# Side-chain swaps in a nanobody against an H-NS family protein

A methionine on one of the target's helices is the most distinctive residue of this site, touched by the starting nanobody's framework and by each of its CDR loops. The target is an H-NS histone family protein from Desulfarculaceae.

Target sequence: MARTSKWNEEDRKKLIKMVNDGVSEQEIRETLAYKKKAMTSVEFAQQLKMAMVESGKIKQAATGGKAKAKPTTYSVTAKGRLTVGDFGEKSGAKPGAKFTLEKPRGKSKAWRLVPVD

Starting nanobody: QVQLQESGGGLVQAGGSLRLSCAASGSTISRYVMGWYRQAPGKQRELVAVITRGVTNSADSVKGRFTISRDNAKNTVYLQMDSLRPEDTAVYYCNALKYGGELVVYWGQGTQVTVSS

Modelled complex:
């Protein structure tokens, strides 16, 4: 029984994913709250170290077998923010570019980012 | 996919200093969890230091002597090594962590650090 651990290996994977997505440390700490209390900065640093120790034993994995490539996903944080850290790289948008967020039209569920010029 | 290249290793006298560099290409380092590891002959690879956007942590064995930092403009992570001791002799590796359905660890080729008495 691992009840004494506030965060487990799956939580550390989520931590890594949020870093990769460009989520700020503060929002990661709030999103990975334990019993409704945000992770402290000391706890964050410790979980980061633990994630690194765990990963130091992993060879660069080949994605195996029959799995097909999945699109990159991004998760909404505890503050309700969606961070797309690679947006500029993927879209070609430059620093300072502005967008409006528009809700889905018709039968689509897709939200749209519309450039403002 | 990120590619990592370490440099800056060499021979140094005990008490001396050395700065290692880990240049990244293919992706920006700000989106990764980055670390330095070392492996002495006959020993397991061990974590030396870890960095994300602004959070760092170091191993107890090097605390106060080694400092990890980064330069986003150069897409490079550094390990400043001060007060070097013969027991710091090892091959030093940098790595980068990405989670996208499974954890992927990218490793550099390593750079030799030799500390003579």
């Amino acid at each position: 029984m691992a009840r004494t651990s506030k965060w487990n290996e799956e939580d550390r994977k989520k931590l890594i994913k949020m870093v990769n997505d460009g989520v700020s440390e503060q929002e990661i700490r709030e999103t990975l709250a334990y019993k409704k209390k945000a992770m402290t900065s000391v706890e964050f640093a410790q979980q980061l170290k633990m994630a690194m120790v765990e990963s130091g034993k992993i060879k660069q994995a080949a994605t195996g077998g029959k799995a097909k490539a999945k699109p990159t996903t991004y998760s909404v944080t505890a503050k309700g923010r969606l961070t797309v850290g690679d947006f500029g790289e993927k879209s070609g948008a430059k620093p300072g570019a502005k967008f409006t967020l528009e809700k889905p039209r018709g039968k689509s569920k897709a939200w749209r980012l519309v450039p403002v010029d | 996919q990120v590619q990592l290249q370490e440099s800056g290793g060499g021979l140094v006298q005990a008490g001396g200093s050395l700065r290692l560099s880990c240049a990244a290409s293919g992706s920006t380092i700000s989106r990764y969890v980055m670390g330095w590891y070392r492996q002495a002959p006959g020993k397991q690879r061990e974590l030396v230091a870890v960095i994300t956007r602004g959070v760092t942590n170091s191993a107890d064995s090097v605390k106060g002597r080694f400092t990890i930092s980064r330069d986003n403009a150069k897409n490079t992570v550094y390990l400043q090594m001060d007060s070097l001791r013969p027991e710091d002799t090892a091959v030093y590796y940098c790595n980068a962590l990405k989670y996208g359905g499974e954890l992927v660890v990218y490793w550099g080729q390593g750079t030799q650090v030799t500390v003579s008495s």

All structures and binding changes here are predictions, not measurements. Numbering runs sequentially along each chain and follows no antibody scheme. Every swap is made in the binder, and each variant is compared with the baseline, meaning the best design so far.

## Gly35→Glu

Gly35, in CDR1, only grazes target Met52. Applied to this binder, Gly35→Glu is predicted to be severely detrimental to binding, so the baseline stays.

The variant has no reliable bound arrangement. Plausibly there is little room here, and burying a carboxylate beside methionine would be costly.

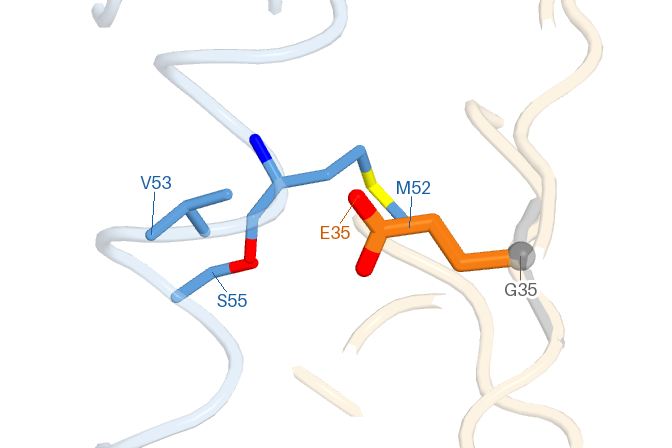
Gly35→Glu laid onto the baseline's pose near target Met52, Val53 and Ser55, with the old residue gray, the new one orange and the target's residues blue. These views use one predicted model apiece and draw its polar contacts as dashes; a bond that most other predictions lack is treated as absent in the text.

## Gly35→Leu and Leu97→Phe

This variant changes Gly35 along with CDR3's Leu97, which rests against target Ile16, Met52 and Ser55 and hydrogen-bonds through its backbone to target Asn20. The change seems to hurt predicted binding badly and is dropped.

The binder cannot be placed with confidence. Both swaps add bulk around target Met52, which suggests crowding, but the pair doesn't show which is responsible.

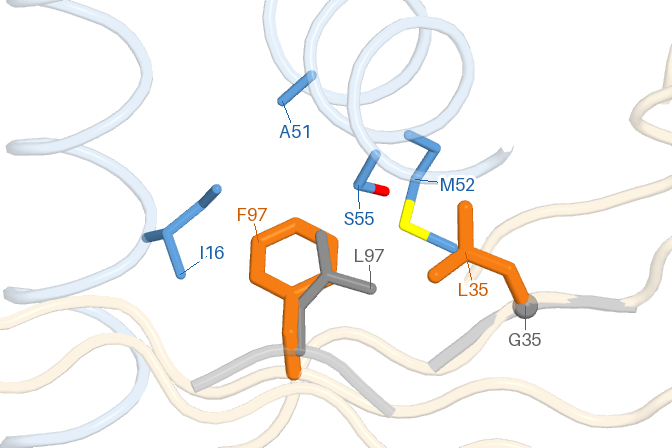
Gly35→Leu and Leu97→Phe laid onto the baseline's pose near target Ile16, Ala51, Met52 and Ser55.

## Thr52→Phe

The binder's Thr52, in CDR2, touches target Val19 and Leu48. For the Thr52→Phe variant, we'd expect stronger binding than the baseline's, and it becomes the new baseline.

The ring keeps those contacts and also reaches target Glu25 and Phe44. Elsewhere, binder Tyr37 gains a hydrogen bond to the backbone of target Gly56, and binder Val50 and Leu97 pack more extensively. The benefit may come from covering more nonpolar surface or from these neighboring adjustments.

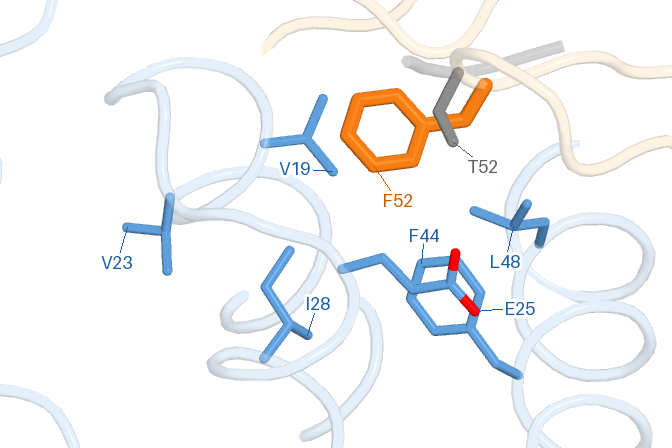
Thr52→Phe among target Val19, Glu25, Phe44 and Leu48.

## Val50→Pro and Leu97→Ile

Val50, in CDR2, lies against target Leu48, Lys49 and Met52, while binder Leu97 now packs with target Ile16, Ala51, Met52 and Ser55. The predicted verdict on this pair is a badly impaired binder, and neither swap is kept.

No dependable pose emerges. Proline removes a backbone NH and could disturb the strand, while isoleucine branches closer to the backbone than leucine does. Either might spoil the fit around target Met52.

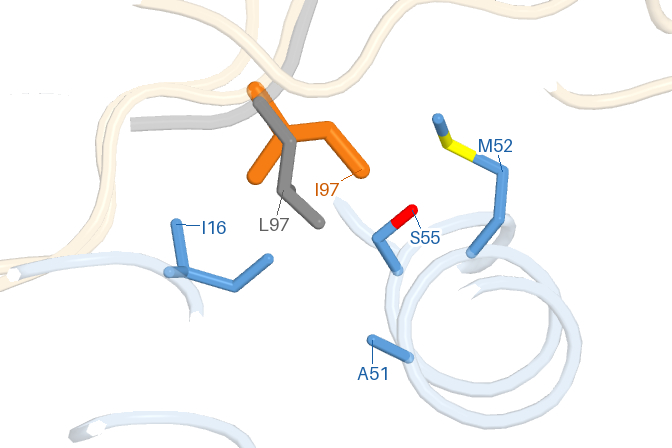
Leu97→Ile laid onto the baseline's pose beside target Ile16, Ala51, Met52 and Ser55.

## Tyr32→Arg

CDR1's Tyr32 makes only glancing contact with target Val19 and Asn20. Swapping it for arginine is predicted to be beneficial for binding, and Arg32 joins the baseline.

The arginine hydrogen-bonds to target Asn20, while binder Arg31 loses its backbone bonds to that residue. Binder Asp60 also gains a salt bridge with target Lys49, and binder Trp107 a backbone hydrogen bond to target Gln60. A long, flexible donor probably suits the asparagine's amide better than the ring does.

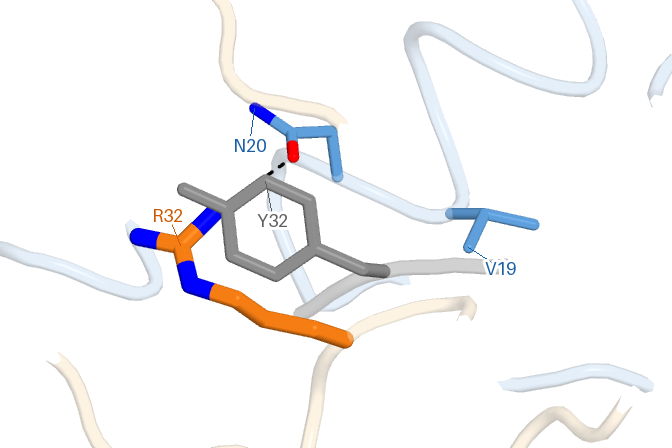
Tyr32→Arg next to target Val19 and Asn20.

## Leu97→Gly and Leu103→Asp

Both leucines belong to CDR3, with Leu97 covering target Ile16, Met52 and Ser55, and the binder's Leu103 meeting target Ile58. The change seems to hurt modelled binding, so both leucines stay.

Gly97 merely brushes target Ser55, and Asp103 hardly reaches target Ile58, Lys59 and Lys68. The pose shifts, and binder Tyr37 loses its hydrogen bond to the backbone of target Met52. Lost hydrophobic packing is the likely cost, though each swap's share is unknown.

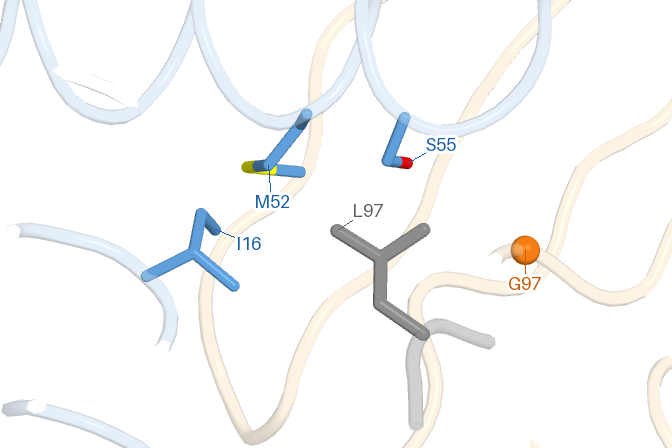
Leu97→Gly with target Ile16, Met52 and Ser55.

## Leu97→Phe

Here Leu97 alone is replaced, at its seat against target Ile16, Met52 and Ser55. We'd expect binding to be far weaker than the baseline's, and the swap is discarded.

The complex has no convincing arrangement. Phenylalanine is hydrophobic too, so shape is the likely problem. Because this swap is so damaging alone, its earlier pairing tells us little about Gly35→Leu.

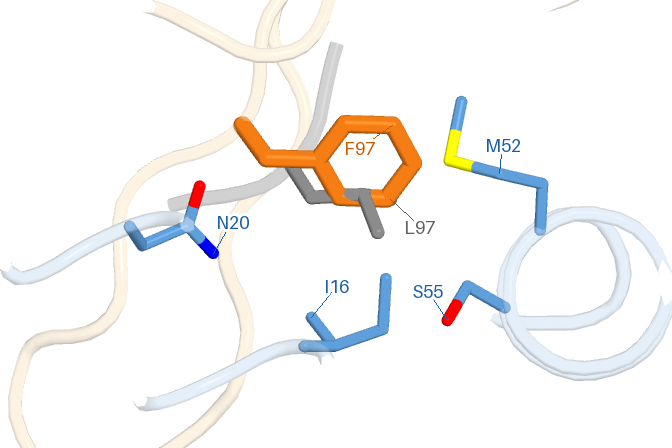
Leu97→Phe with target Ile16, Asn20, Met52 and Ser55.

## Phe52→Trp and Val55→Tyr

In CDR2, Phe52 currently touches target Val19 and Phe44, and its neighbor Val55 touches target Phe44 and Ala45. The computed verdict is a greatly impaired binder, leaving the baseline unchanged.

Trp52 contacts target Val19, Glu25 and Phe44. Binder Tyr55 meets target Ala45 and Leu48 and hydrogen-bonds to the alanine's backbone. However, binder Leu47 and Val50 come away from target Lys49, and binder Arg31 loses a salt bridge with target Glu89. The larger rings may make their own contacts at the expense of the wider fit.

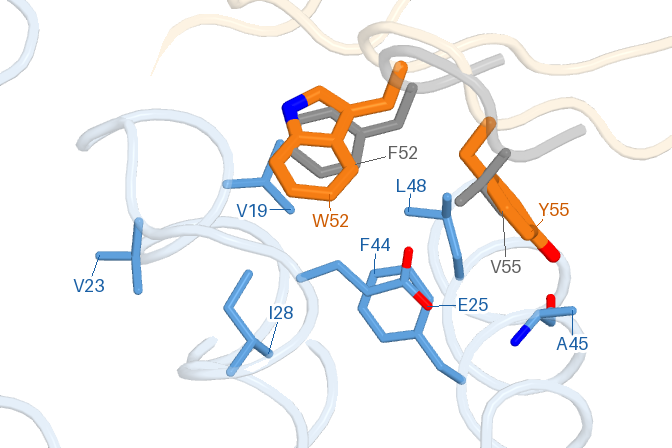
Phe52→Trp and Val55→Tyr among target Val19, Glu25, Phe44, Ala45 and Leu48.

## Arg31→Lys and Phe52→Ala

CDR1's Arg31 pairs with target Glu89, and CDR2's Phe52 leans on target Val19 and Phe44. Together, these swaps are predicted to benefit binding, and both are carried forward.

Lys31 hydrogen-bonds to the backbone of target Gly85, and Ala52 touches target Leu48. Binder Val33 gains contact with target Ile16, binder Val55 with target Leu48, and binder Arg53 with the backbone of target Val23. A ring at binder position 52 is evidently optional, perhaps because a small residue lets its neighbors close in. Neither swap can be credited alone.

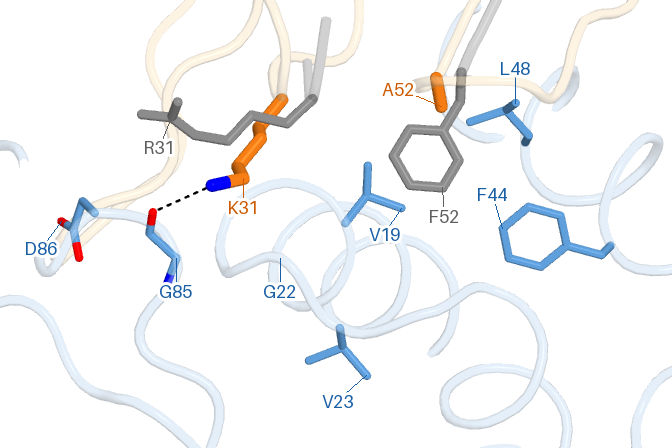
Arg31→Lys and Phe52→Ala with target Val19, Phe44, Leu48 and Gly85.

## Arg53→Leu and Ala59→Val

Arg53, in CDR2, hydrogen-bonds to the target backbone at Gly22 and Val23. Farther along CDR2, Ala59 just skims target Lys49. The double change seems to help predicted binding and becomes the baseline.

Leu53 settles against target Val19 and Glu25, while binder Val59 remains peripheral. Binder Val33 gains packing with target Leu48, binder Leu103 meets target Ile16, and binder Leu97 recovers its backbone bond to target Asn20. Better nonpolar packing may outweigh the lost polar contacts, including binder Asp60's salt bridge, though the swaps aren't tested separately.

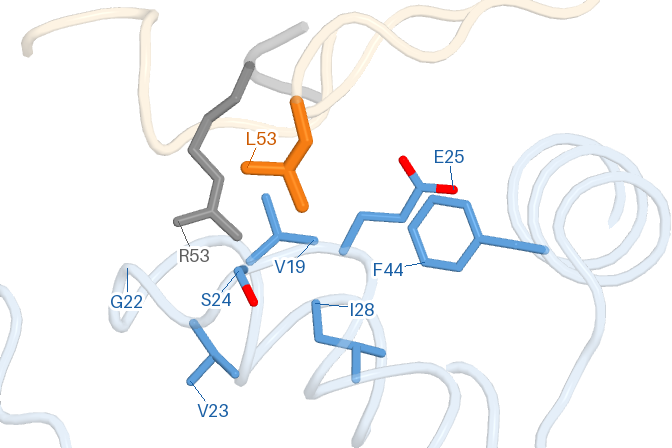
Arg53→Leu near target Val19, Gly22, Val23 and Glu25.

## Gly101→Lys

Gly101, in CDR3, sits at the fringe of target Lys70, Pro71 and Thr72. For this variant, we'd expect binding on par with the baseline's, so glycine stays.

The lysine only brushes target Ala69 and Lys70. It probably remains in solvent, where it adds little and costs little.

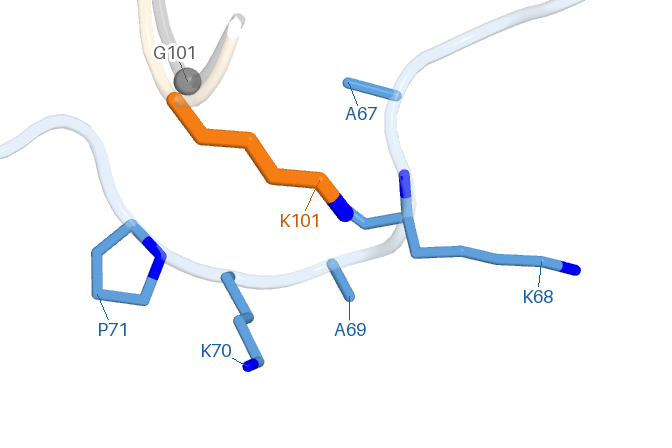
Gly101→Lys beside the target stretch from Ala67 to Pro71.

## Gly35→Glu on the updated baseline

Binder Gly35 still lies just within reach of target Met52 when glutamate is tried again. The predicted verdict is a severely impaired binder, and the swap is rejected.

Once more there is no trustworthy pose. The same result in a different background suggests a local problem of size, charge or both.

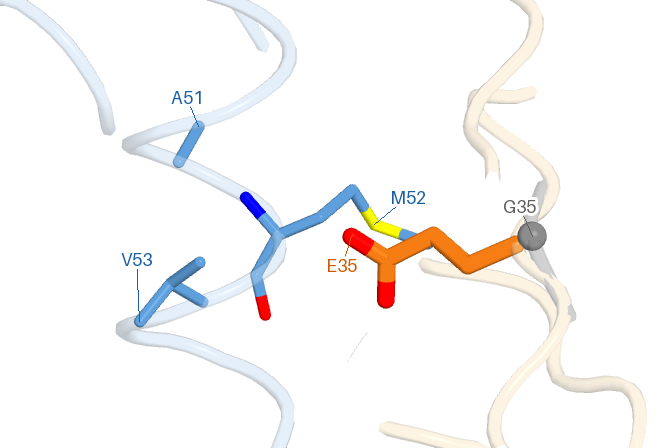
Gly35→Glu laid onto the baseline's pose near target Ala51, Met52 and Val53.

## Val104→Leu

CDR3's Val104 rests on target Ala61. Applied to this binder, Val104→Leu is predicted to be neutral for binding, and it isn't adopted.

Leucine touches the same alanine, and binder Trp107 picks up packing with target Gln60. Such a small partner presumably offers little more surface for a longer side chain to cover.

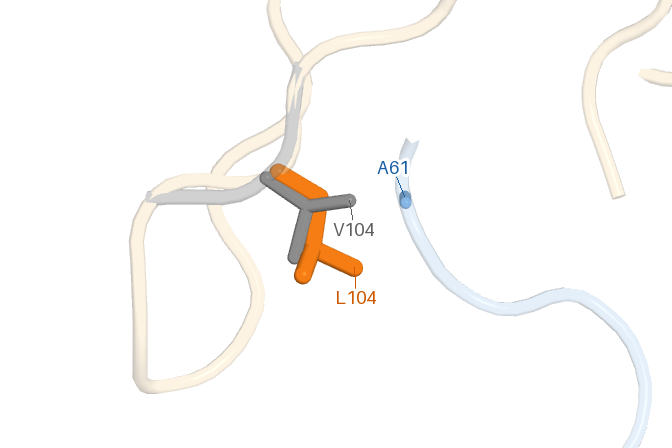
Val104→Leu beside target Ala61.

## Asn57→Tyr

Asn57, in CDR2, lies against target Ala45 and Lys49 and hydrogen-bonds to the alanine's backbone. The Asn57→Tyr change seems to hurt computed binding, so asparagine remains.

Tyrosine keeps only the contact with target Lys49, although binder Lys31 gains a backbone bond to target Asn20. The short amide likely places a donor at a distance that the long phenol cannot match.

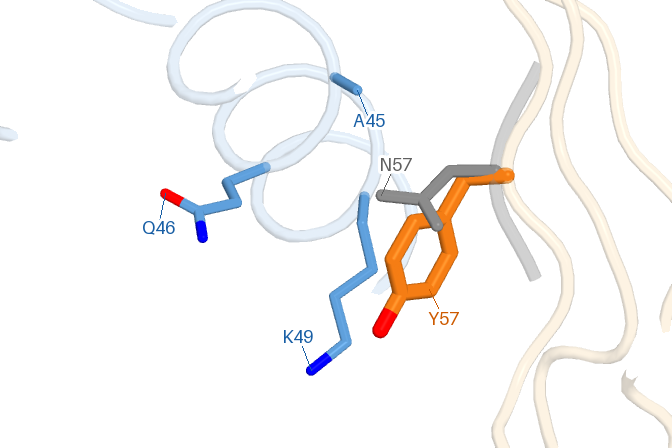
Asn57→Tyr with target Ala45, Gln46 and Lys49.

## Arg32→Ala and Glu102→Gly

CDR1's Arg32 lies against target Asn20 and hydrogen-bonds to it, whereas CDR3's Glu102 has no consistent partner on the target. We'd expect this variant to bind much more weakly than the baseline, and it is set aside.

Ala32 scarcely reaches target Asn20, Gly102 still finds no partner, and binder Tyr99 loses contact with target Ile16. Losing the arginine's bond is the simplest explanation, but glycine could also loosen CDR3.

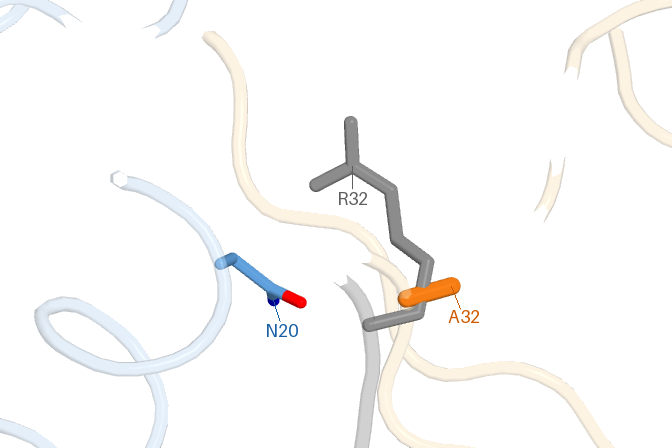
Arg32→Ala next to target Asn20.

## Tyr99→Phe

Tyr99, in CDR3, lies along target Lys13, Ile16, Lys17 and Asn20, and its backbone hydrogen-bonds to that asparagine. The modelled verdict is an equivalent binder, so tyrosine stays.

Phenylalanine keeps the backbone bond and all the packing except that with target Asn20. The ring and main chain appear to do the work, with little owed to the hydroxyl.

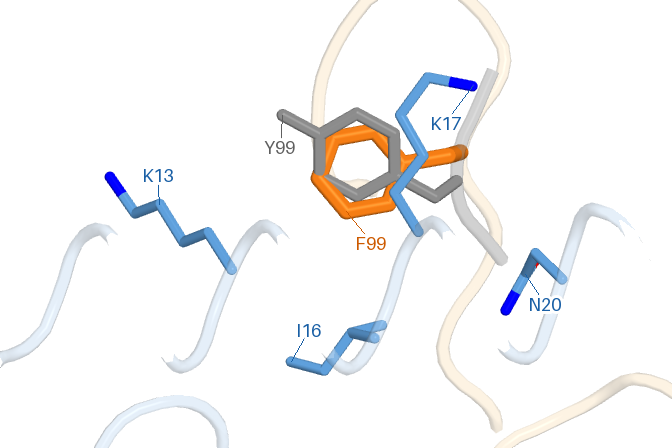
Tyr99→Phe along target Lys13, Ile16, Lys17 and Asn20.

## Asn95→Met

Asn95, at the base of CDR3, has marginal contact with target Met52. Methionine here is predicted to be neutral for binding and isn't kept.

It packs against target Met52 and Ser55, but binder Val33 loses its own contact with that methionine, and binder Val104 leaves target Ala61. The gains and losses may simply cancel.

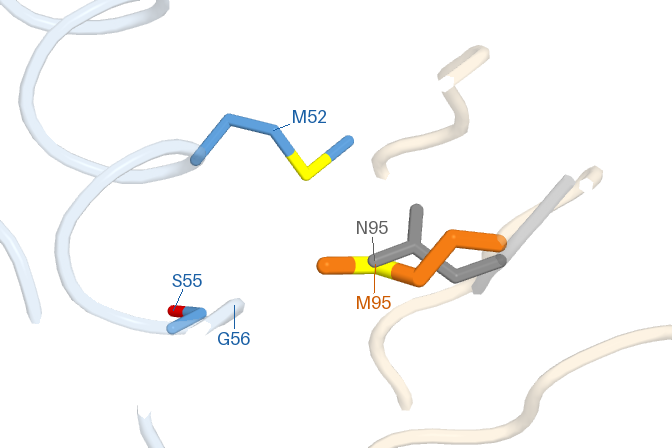
Asn95→Met near target Met52, Ser55 and Gly56.

## Val33→Lys

CDR1's Val33 nestles among target Ile16, Val19, Leu48 and Met52. The Val33→Lys change seems to hurt predicted binding severely, and valine stays.

No credible bound pose is found. A long, charged side chain would probably have to shed its water to enter this hydrophobic patch, with no acidic partner there to compensate.

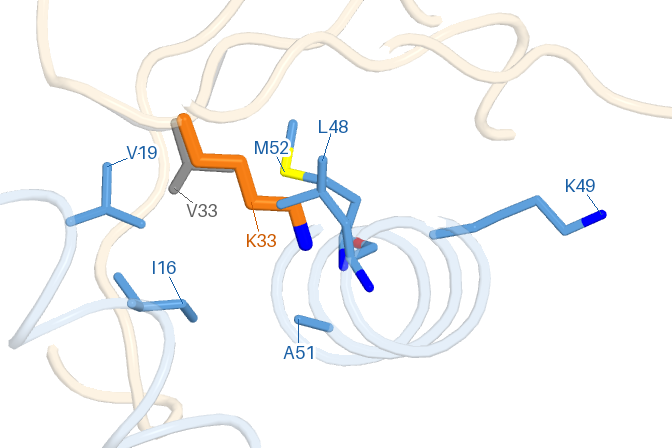
Val33→Lys laid onto the baseline's pose among target Ile16, Val19, Leu48 and Met52.

## The resulting design and what the target wants

The best design overall is the baseline set by Arg53→Leu and Ala59→Val. Relative to the start, it also carries Arg31→Lys, Tyr32→Arg and Thr52→Ala. It is predicted to bind far better than the starting nanobody, and its interface is modelled with confidence.

Final sequence: QVQLQESGGGLVQAGGSLRLSCAASGSTISKRVMGWYRQAPGKQRELVAVIALGVTNSVDSVKGRFTISRDNAKNTVYLQMDSLRPEDTAVYYCNALKYGGELVVYWGQGTQVTVSS

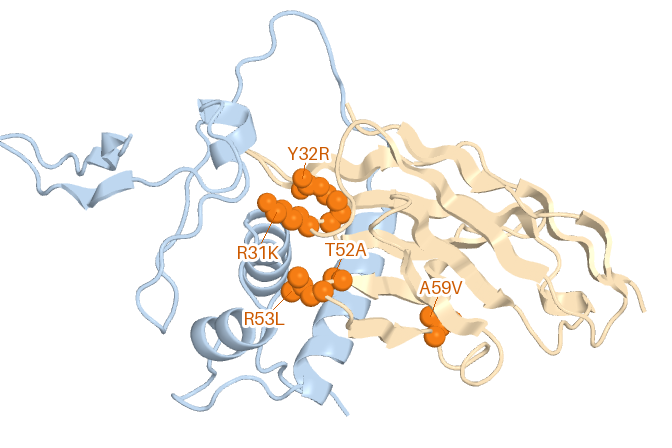
The whole final complex, with the target pale blue, the binder pale orange and the side chains that differ from the start as orange spheres.

The predictions favor a closely fitted hydrophobic surface over target Met52 and the neighboring Ile16, Val19 and Leu48. Binder Val33 and Leu97 provide it, along with Leu47 and Val50, while Gly35 appears to leave needed room. The framework's Tyr37 and Trp107 add aromatic packing and hydrogen bonds to the target backbone, though neither is varied here.

Around that core, the predictions favor well-placed hydrogen-bond donors: binder Arg32 for target Asn20, and binder Asn57 for the backbone of target Ala45. In CDR2, the preferred combination has a small Ala52 with aliphatic Leu53 and Val55, although phenylalanine at 52 also improves on threonine. Either tyrosine or phenylalanine serves at binder position 99, and the swaps tried at 95, 101 and 104 make little difference.

On the binder, the predictions argue against lysine at 33, glutamate at 35, tyrosine at 57 and large rings at both 52 and 55. Every variant that replaces Leu97 also fares worse, though only phenylalanine is tested alone. The modelled gains come from keeping the core compact and uncharged while adjusting the CDR1 and CDR2 residues around it.